Scientist: An arginine on a target loop stands out, pairing with two acidic side chains of our 65-residue minibinder. The target is a DUF6598 domain-containing protein from Panicoideae.

Target: MMDKLFEFDPKKGSGSYTQVWFVDFSTFNLDDETQYGPMRFTDSLIKDNDEVIDSLNVLCLKIRSSDVGYPINVYGTVIVRDRLDMKCNYIFRRNRNNCQLVESEGESLILTGPTRGIVFCCDAYFEINLKIKQDKESEDRQFSKTLFDVDRARVDYRVKRQTIVSRLSEMDLIFAYVKKALEGAPLR

Starting binder: MEEVRKIVKEIISLTFPGVEYEYKVRQVGEEGKIIVEVYLPSLKHPRVLQFEDLEQLKEVLEEVR

Backbone model:
């Protein structure tokens, strides 16, 4: 399993992992979607601060550059995983029949998630698997395909722009650290 | 609150371009956190964004512009 997750990325000039590789594959399915529900209790205070933890607020994902120019029809997935369950939290999910048309640099992908707080007491993991639709599916291009992590210990400020270089693109992920989020401690 | 709403309006317009949405903004909690609920036609539940304070909103706006 681990070897199948490691791919050469011509734009990086090296191999890289495309999904989390450090899970126990005998008990864990990489395709499982998080079972924790959407954010709740946003209008109340949690009285026991031991149950409230820092959260990652995913704001936007901009296309900085495209090696194949514009316009492009983008589809695929962007997933965030946190230590709560390490399962898929989709922040972008479009099949080939529902592409987002991107007409120029600096445009953002329309993010429809996450729908719950992402635990950020340690690392959060992002998996990008985006393609550009062509006339034939066999000709579709890999636009971005990579795993990267956001390390809580390396976040010195409250808003960060993380550049992601993969395949045919450079993108910017903009996210914010939120201290003691109102829904950061789900029911056990 | 008028400045918070102005900045949130701009952030949402930049992050959901060409999308039909409604949103609500409020401040809650002891720390005055800013909660933004974005209602999209395609979702059963609103997308909820959470910000520490006005200063973080300004920082976010600079990054999403």
């Amino acid at each position: 399993m681990m070897d199948k997750l490691f791919e050469f990325d011509p734009k990086k000039g090296s191999g890289s992992y495309t999904q989390v590789w450090f899970v126990d594959f005998s008990t864990f399915n990489l395709d499982d979607e998080t079972q924790y529900g959407p954010m709740r209790f946003t209008d109340s205070l949690i009285k026991d601060n031991d149950e409230v933890i820092d959260s990652l607020n995913v704001l936007c994902l901009k296309i900085r550059s495209s090696d194949v120019g514009y316009p492009i029809n983008v589809y695929g997935t962007v997933i965030v995983r946190d230590r709560l369950d390490m399962k898929c939290n989709y922040i972008f999910r479009r099949n080939r029949n529902n592409c987002q048309l991107v007409e120029s640099e600096g445009e953002s992908l329309i993010l429809t998630g996450p729908t719950r707080g992402i635990v950020f007491c340690c690392d959060a993991y992002f998996e990008i698997n985006l393609k550009i639709k062509q006339d034939k599916e066999s000709e579709d291009r890999q636009f971005s395909k990579t795993l990267f992590d956001v390390d809580r210990a390396r976040v010195d400020y409250r808003v960060k722009r993380q550049t992601i270089v993969s395949r045919l693109s450079e993108m910017d992920l903009i996210f914010a650290y939120v201290k003691k989020a109102l829904e950061g401690a789900p029911l056990r | 609150m008028e400045e918070v709403r102005k900045i949130v309006k701009e952030i949402i317009s930049l992050t959901f371009p060409g999308v039909e949405y409604e949103y609500k903004v409020r401040q809650v909690g002891e720390e005055g956190k800013i909660i933004v609920e974005v209602y999209l036609p395609s979702l059963k539940h609103p997308r909820v964004l959470q910000f520490e304070d006005l200063e973080q909103l300004k920082e976010v706006l600079e990054e999403v512009r």

Colleague: That is target Arg158, which meets binder Asp53 and Glu59. Every structure and binding effect here is computed, not measured. Each round alters the parent sequence, the best binder so far.

Scientist: Do leucine 43 to threonine, glutamate 52 to phenylalanine and glutamate 59 to glutamine together damage the interface?

Colleague: Yes, predicted binding suffers. Thr43 still touches target Thr112, but Phe52 loses the hydrogen bond to target Lys179's backbone, and Gln59 the salt bridge to Arg158. Either loss could matter.

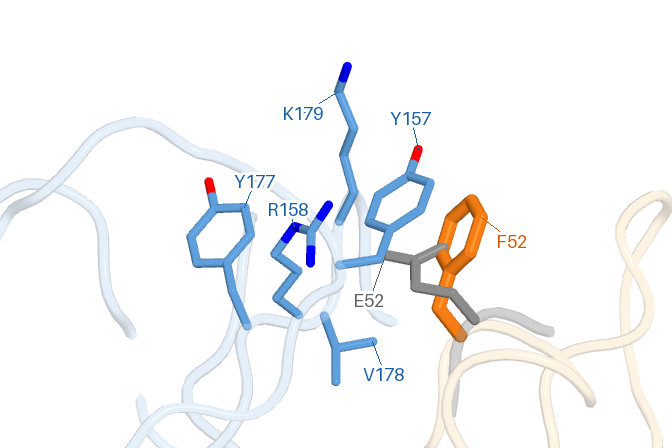
Glutamate 52 (gray) to phenylalanine (orange), with target residues including Tyr157 and Lys179 in blue. The close-ups each come from a single predicted structure, whose polar contacts are dashed; the text goes by what most predictions agree on, which may be fewer bonds.

Scientist: What would you expect from valine 48 to alanine?

Colleague: Expect roughly unchanged binding. In the binder's third strand, alanine gains contact with target Met39 and Thr115 and a backbone hydrogen bond with Pro114, without evident benefit.

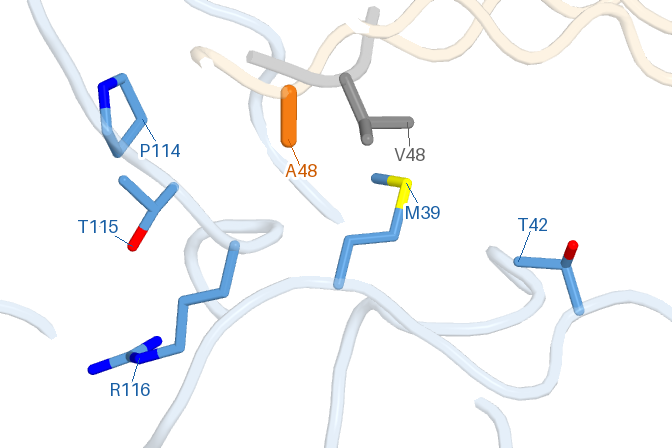
Valine 48 to alanine, near target Met39, Pro114 and Thr115.

Scientist: Are phenylalanine 16 to tyrosine, lysine 33 to arginine and isoleucine 35 to methionine worth it?

Colleague: Probably, yes. A gain is predicted, and this becomes the parent sequence. Tyr16, in a loop, adds a hydrogen bond to target Leu111's backbone. In the second strand, Arg33 bonds to the target backbone at Lys180 as well as Lys179, while Met35 only grazes target Leu182. The added hydrogen-bond donors may help, though no substitution is isolated.

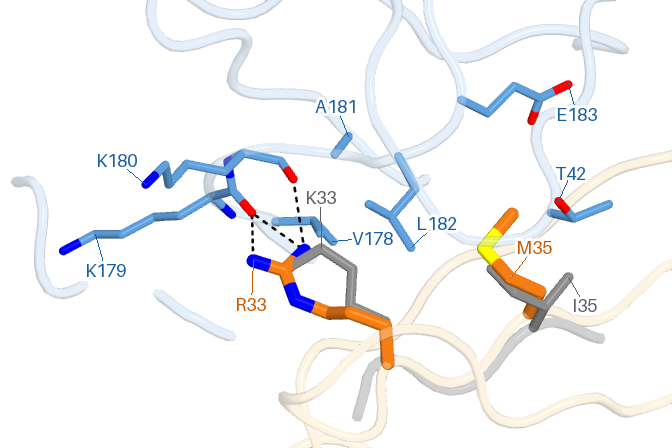
Lysine 33 to arginine and isoleucine 35 to methionine, near target Lys179, Lys180 and Leu182.

Scientist: Is binding enhanced by arginine 33 to aspartate?

Colleague: No, it is predicted to diminish. Both bonds to the target backbone vanish, probably because aspartate is short and cannot donate hydrogen bonds to carbonyls.

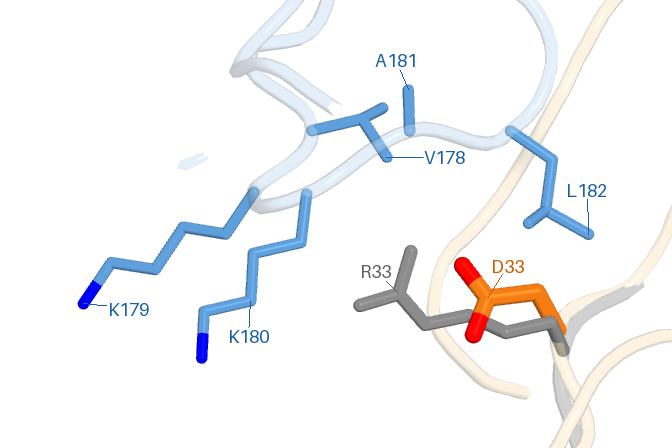
Arginine 33 to aspartate, near target Lys179 and Lys180.

Scientist: Does binding survive glutamate 63 to aspartate intact?

Colleague: No, modelled binding weakens. The shorter side chain, on the second helix, loses its salt bridge to target Arg161, though that need not be the cause.

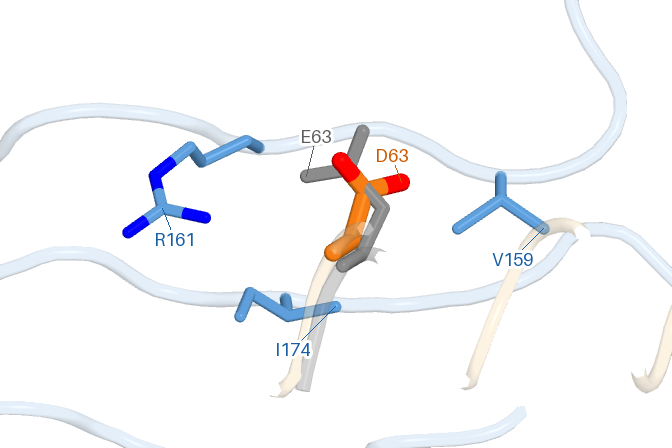
Glutamate 63 to aspartate, near target Val159, Arg161 and Ile174.

Scientist: Does histidine 45 to tyrosine damage the interface?

Colleague: No, predicted binding holds. The larger ring, in the third strand, stays against target Pro38 and also reaches Thr115.

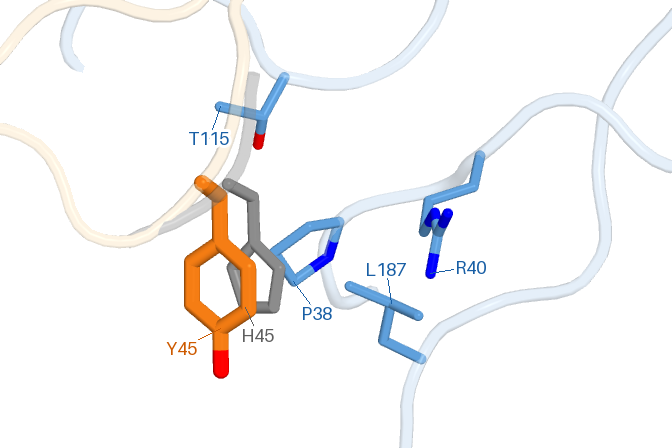
Histidine 45 to tyrosine, near target Pro38 and Thr115.

Scientist: What would you expect from glutamate 37 to tyrosine, valine 48 to histidine and glutamine 50 to isoleucine?

Colleague: Expect much weaker binding. Tyr37 hardly reaches the target, and His48 meets target Pro38. Ile50 keeps its backbone bond to target Asn57, but its nonpolar side chain cannot replace glutamine's bond to Leu182. Binder Asp53 and Gln56 also lose bonds to target Arg158, so the cause may be shared.

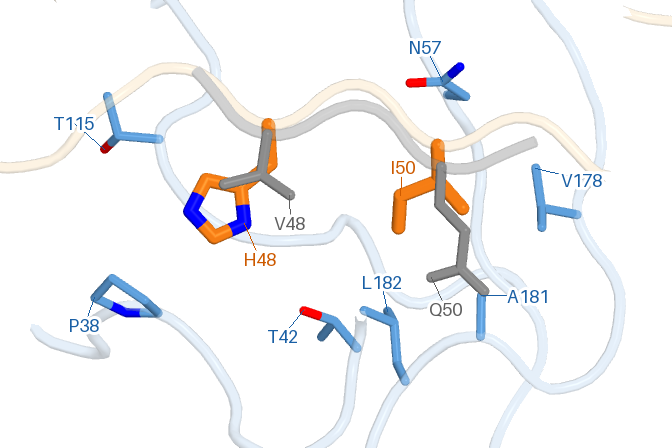
Glutamine 50 to isoleucine and valine 48 to histidine, near target Pro38, Asn57 and Leu182.

Scientist: Are valine 28 to glycine, aspartate 53 to tyrosine and glutamate 59 to phenylalanine worth it?

Colleague: Probably not; binding is predicted to fall sharply. Gly28 nearly loses touch with target Leu182, Tyr53 forfeits the salt bridge to Arg158, and Phe59 stays against target Val159. Glycine may also loosen the first strand.

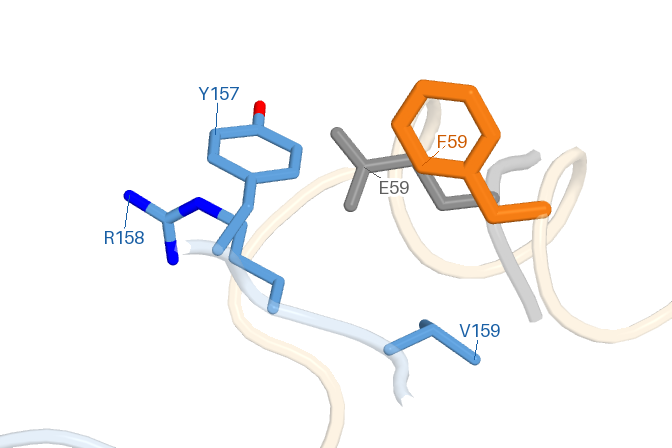
Glutamate 59 to phenylalanine, near target Arg158 and Val159.

Scientist: Is binding enhanced by arginine 33 to lysine, glutamate 59 to histidine and glutamate 63 to glycine?

Colleague: No, predicted binding diminishes. His59 rests against target Arg158, but Lys33 loses the bond to target Lys180, and Gly63 both links to target Arg161. Glycine could also destabilize the helix.

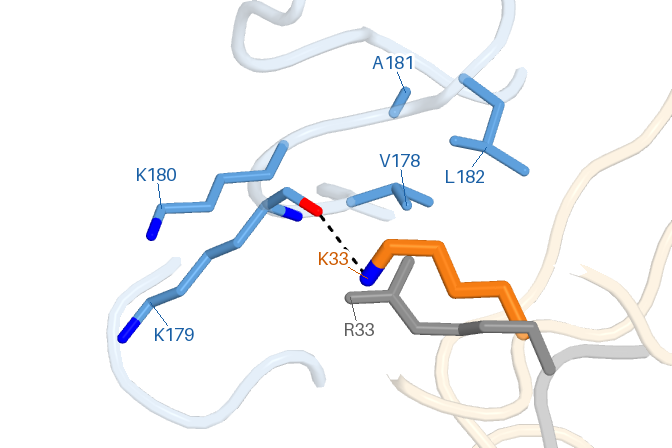
Arginine 33 to lysine, near target Lys179 and Lys180.

Scientist: Does binding survive leucine 40 to serine, proline 46 to methionine and leucine 49 to alanine?

Colleague: Yes, it is predicted to stay intact. Ser40 leaves target Thr112, Met46 makes no lasting contact, and Ala49 now only brushes target Asn57. Binder His45 picks up Thr112, perhaps compensating.

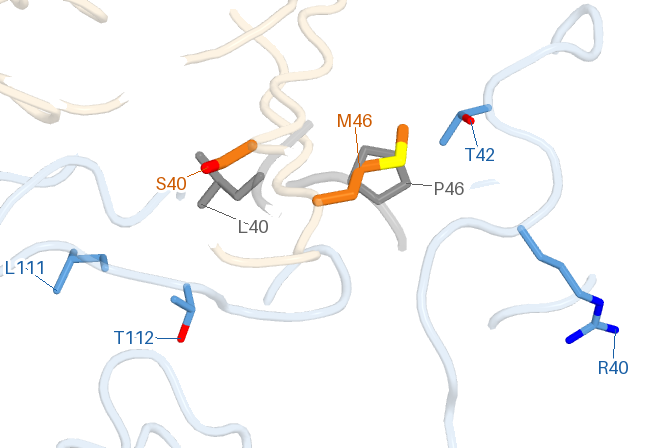
Proline 46 to methionine and leucine 40 to serine, near target Arg40 and Thr112.

Scientist: Does arginine 65 to phenylalanine damage the interface?

Colleague: Yes, computed binding suffers. The binder's terminal residue loses its backbone hydrogen bond to target Lys62, and the ring finds little to rest against.

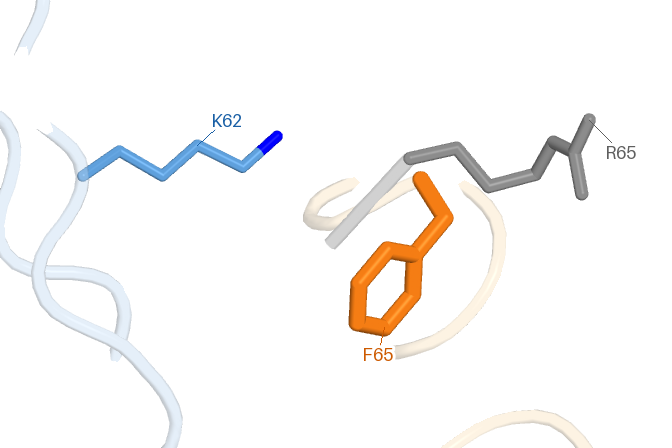
Arginine 65 to phenylalanine, near target Lys62.

Scientist: What would you expect from arginine 47 to glutamine?

Colleague: Expect stronger binding, making this the parent sequence. In the third strand, Gln47 still touches target Gly113 but loses arginine's hydrogen bonds to it and Val58. Binder Val64 gains contact with target Ile174, yet the contacts don't clearly explain the improvement.

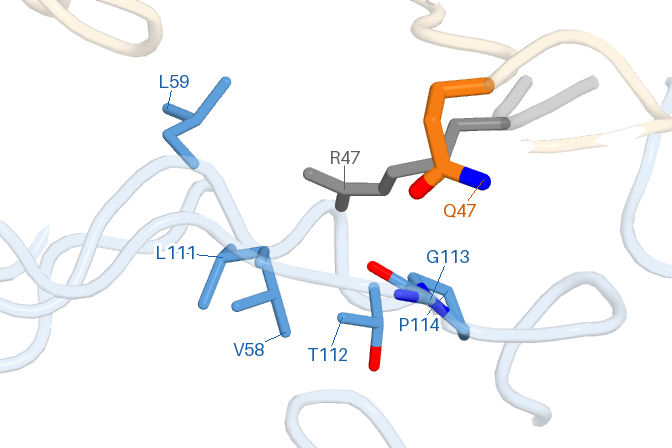
Arginine 47 to glutamine, near target Val58 and Gly113.

Scientist: Is proline 46 to arginine worth it?

Colleague: Not for binding; no change is expected. Neither residue holds a contact with the target, and the parent sequence stays.

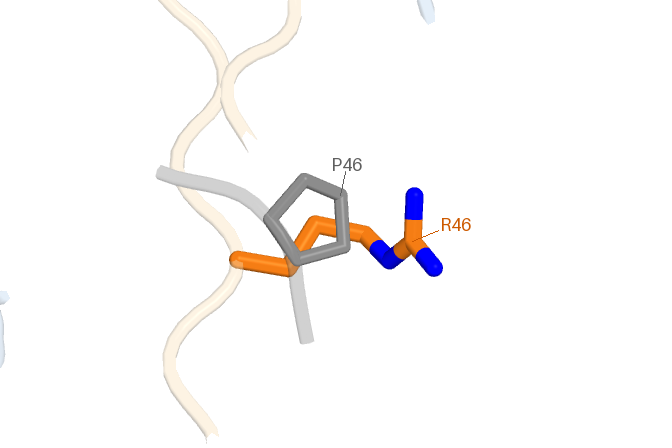
Proline 46 to arginine, with no target residue close enough to draw.

Scientist: Is binding enhanced by combining proline 46 to arginine, glutamine 47 to arginine and glutamate 63 to alanine?

Colleague: Yes, predicted binding improves, and all three enter the parent sequence. Arg46 skims target Thr115, and Arg47 regains its bond to target Val58. Ala63 loses the salt bridge to target Arg161 but keeps the backbone bond, so that bridge seems dispensable. Alanine favors helices more than aspartate or glycine does, which could reconcile the earlier rounds, but its effect isn't isolated.

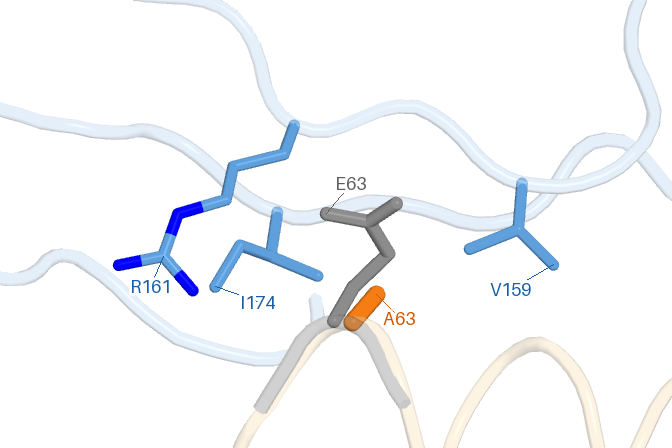
Glutamate 63 to alanine, near target Val159, Arg161 and Ile174.

Scientist: Does binding survive arginine 65 to aspartate?

Colleague: Yes, modelled binding is intact, although this position's backbone bond, now to target Arg161, disappears. Perhaps the terminus tolerates charge better than an aromatic ring, though the parent sequences differ.

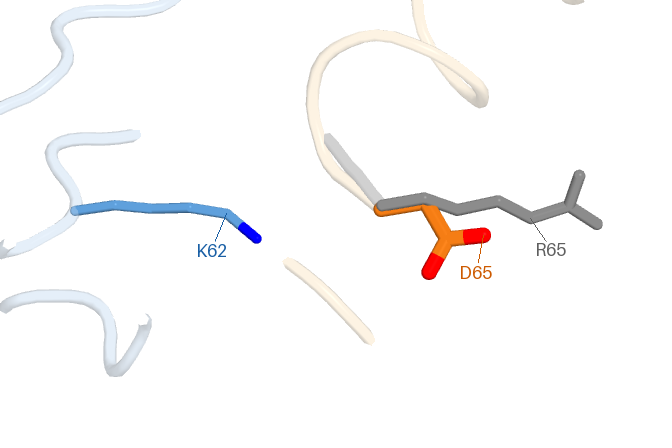
Arginine 65 to aspartate, near target Lys62.

Scientist: Do glutamate 10 to lysine, arginine 33 to lysine and glutamate 52 to glutamine damage the interface?

Colleague: Yes, predicted binding suffers. Position 10, in the first helix, stays clear of the target, and Lys33 keeps both backbone bonds. Neutral Gln52 loses a salt bridge to target Arg158, a plausible but unproven cause.

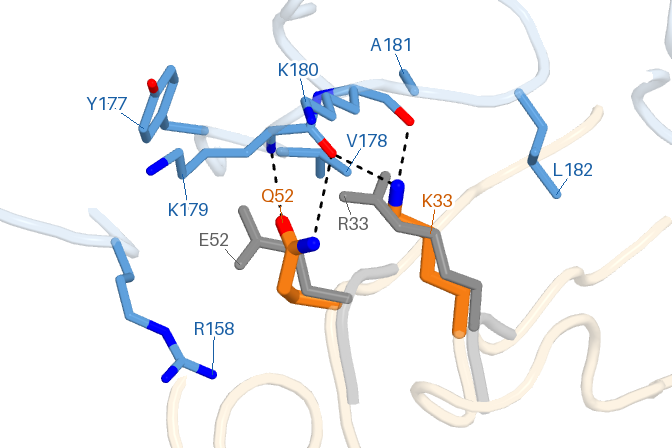
Arginine 33 to lysine and glutamate 52 to glutamine, near target Arg158, Lys179 and Lys180.

Scientist: Which design comes out best?

Colleague: This one: MEEVRKIVKEIISLTYPGVEYEYKVRQVGEEGRIMVEVYLPSLKHRRVLQFEDLEQLKEVLEAVR

It carries Tyr16, Arg33, Met35, Arg46 and Ala63, and is predicted to bind far better than the start, with a confidently modelled interface.

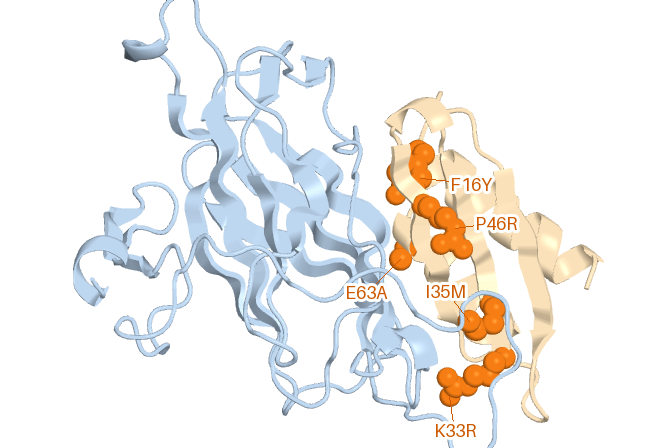
The final complex, with the target pale blue, the binder pale orange and changed side chains as orange spheres.

Scientist: So what does this target want?

Colleague: The predictions favor acidic side chains at binder positions 52, 53 and 59 around target Arg158, and a long hydrogen-bond donor at 33 for the target backbone at Lys179 and Lys180. They favor keeping binder Gln50 beside target Asn57, although it and those acids change only in combinations. Binder Phe51, Val60 and Val64, never varied, supply hydrophobic cover for target Leu59, Cys60, Val159 and Ile174.

Binder positions 45 and 46 look tolerant, and 47 takes glutamine or arginine depending on context. The predictions argue against aspartate at 33, aspartate or glycine at 63, phenylalanine at 65, and removing the acids that face Arg158.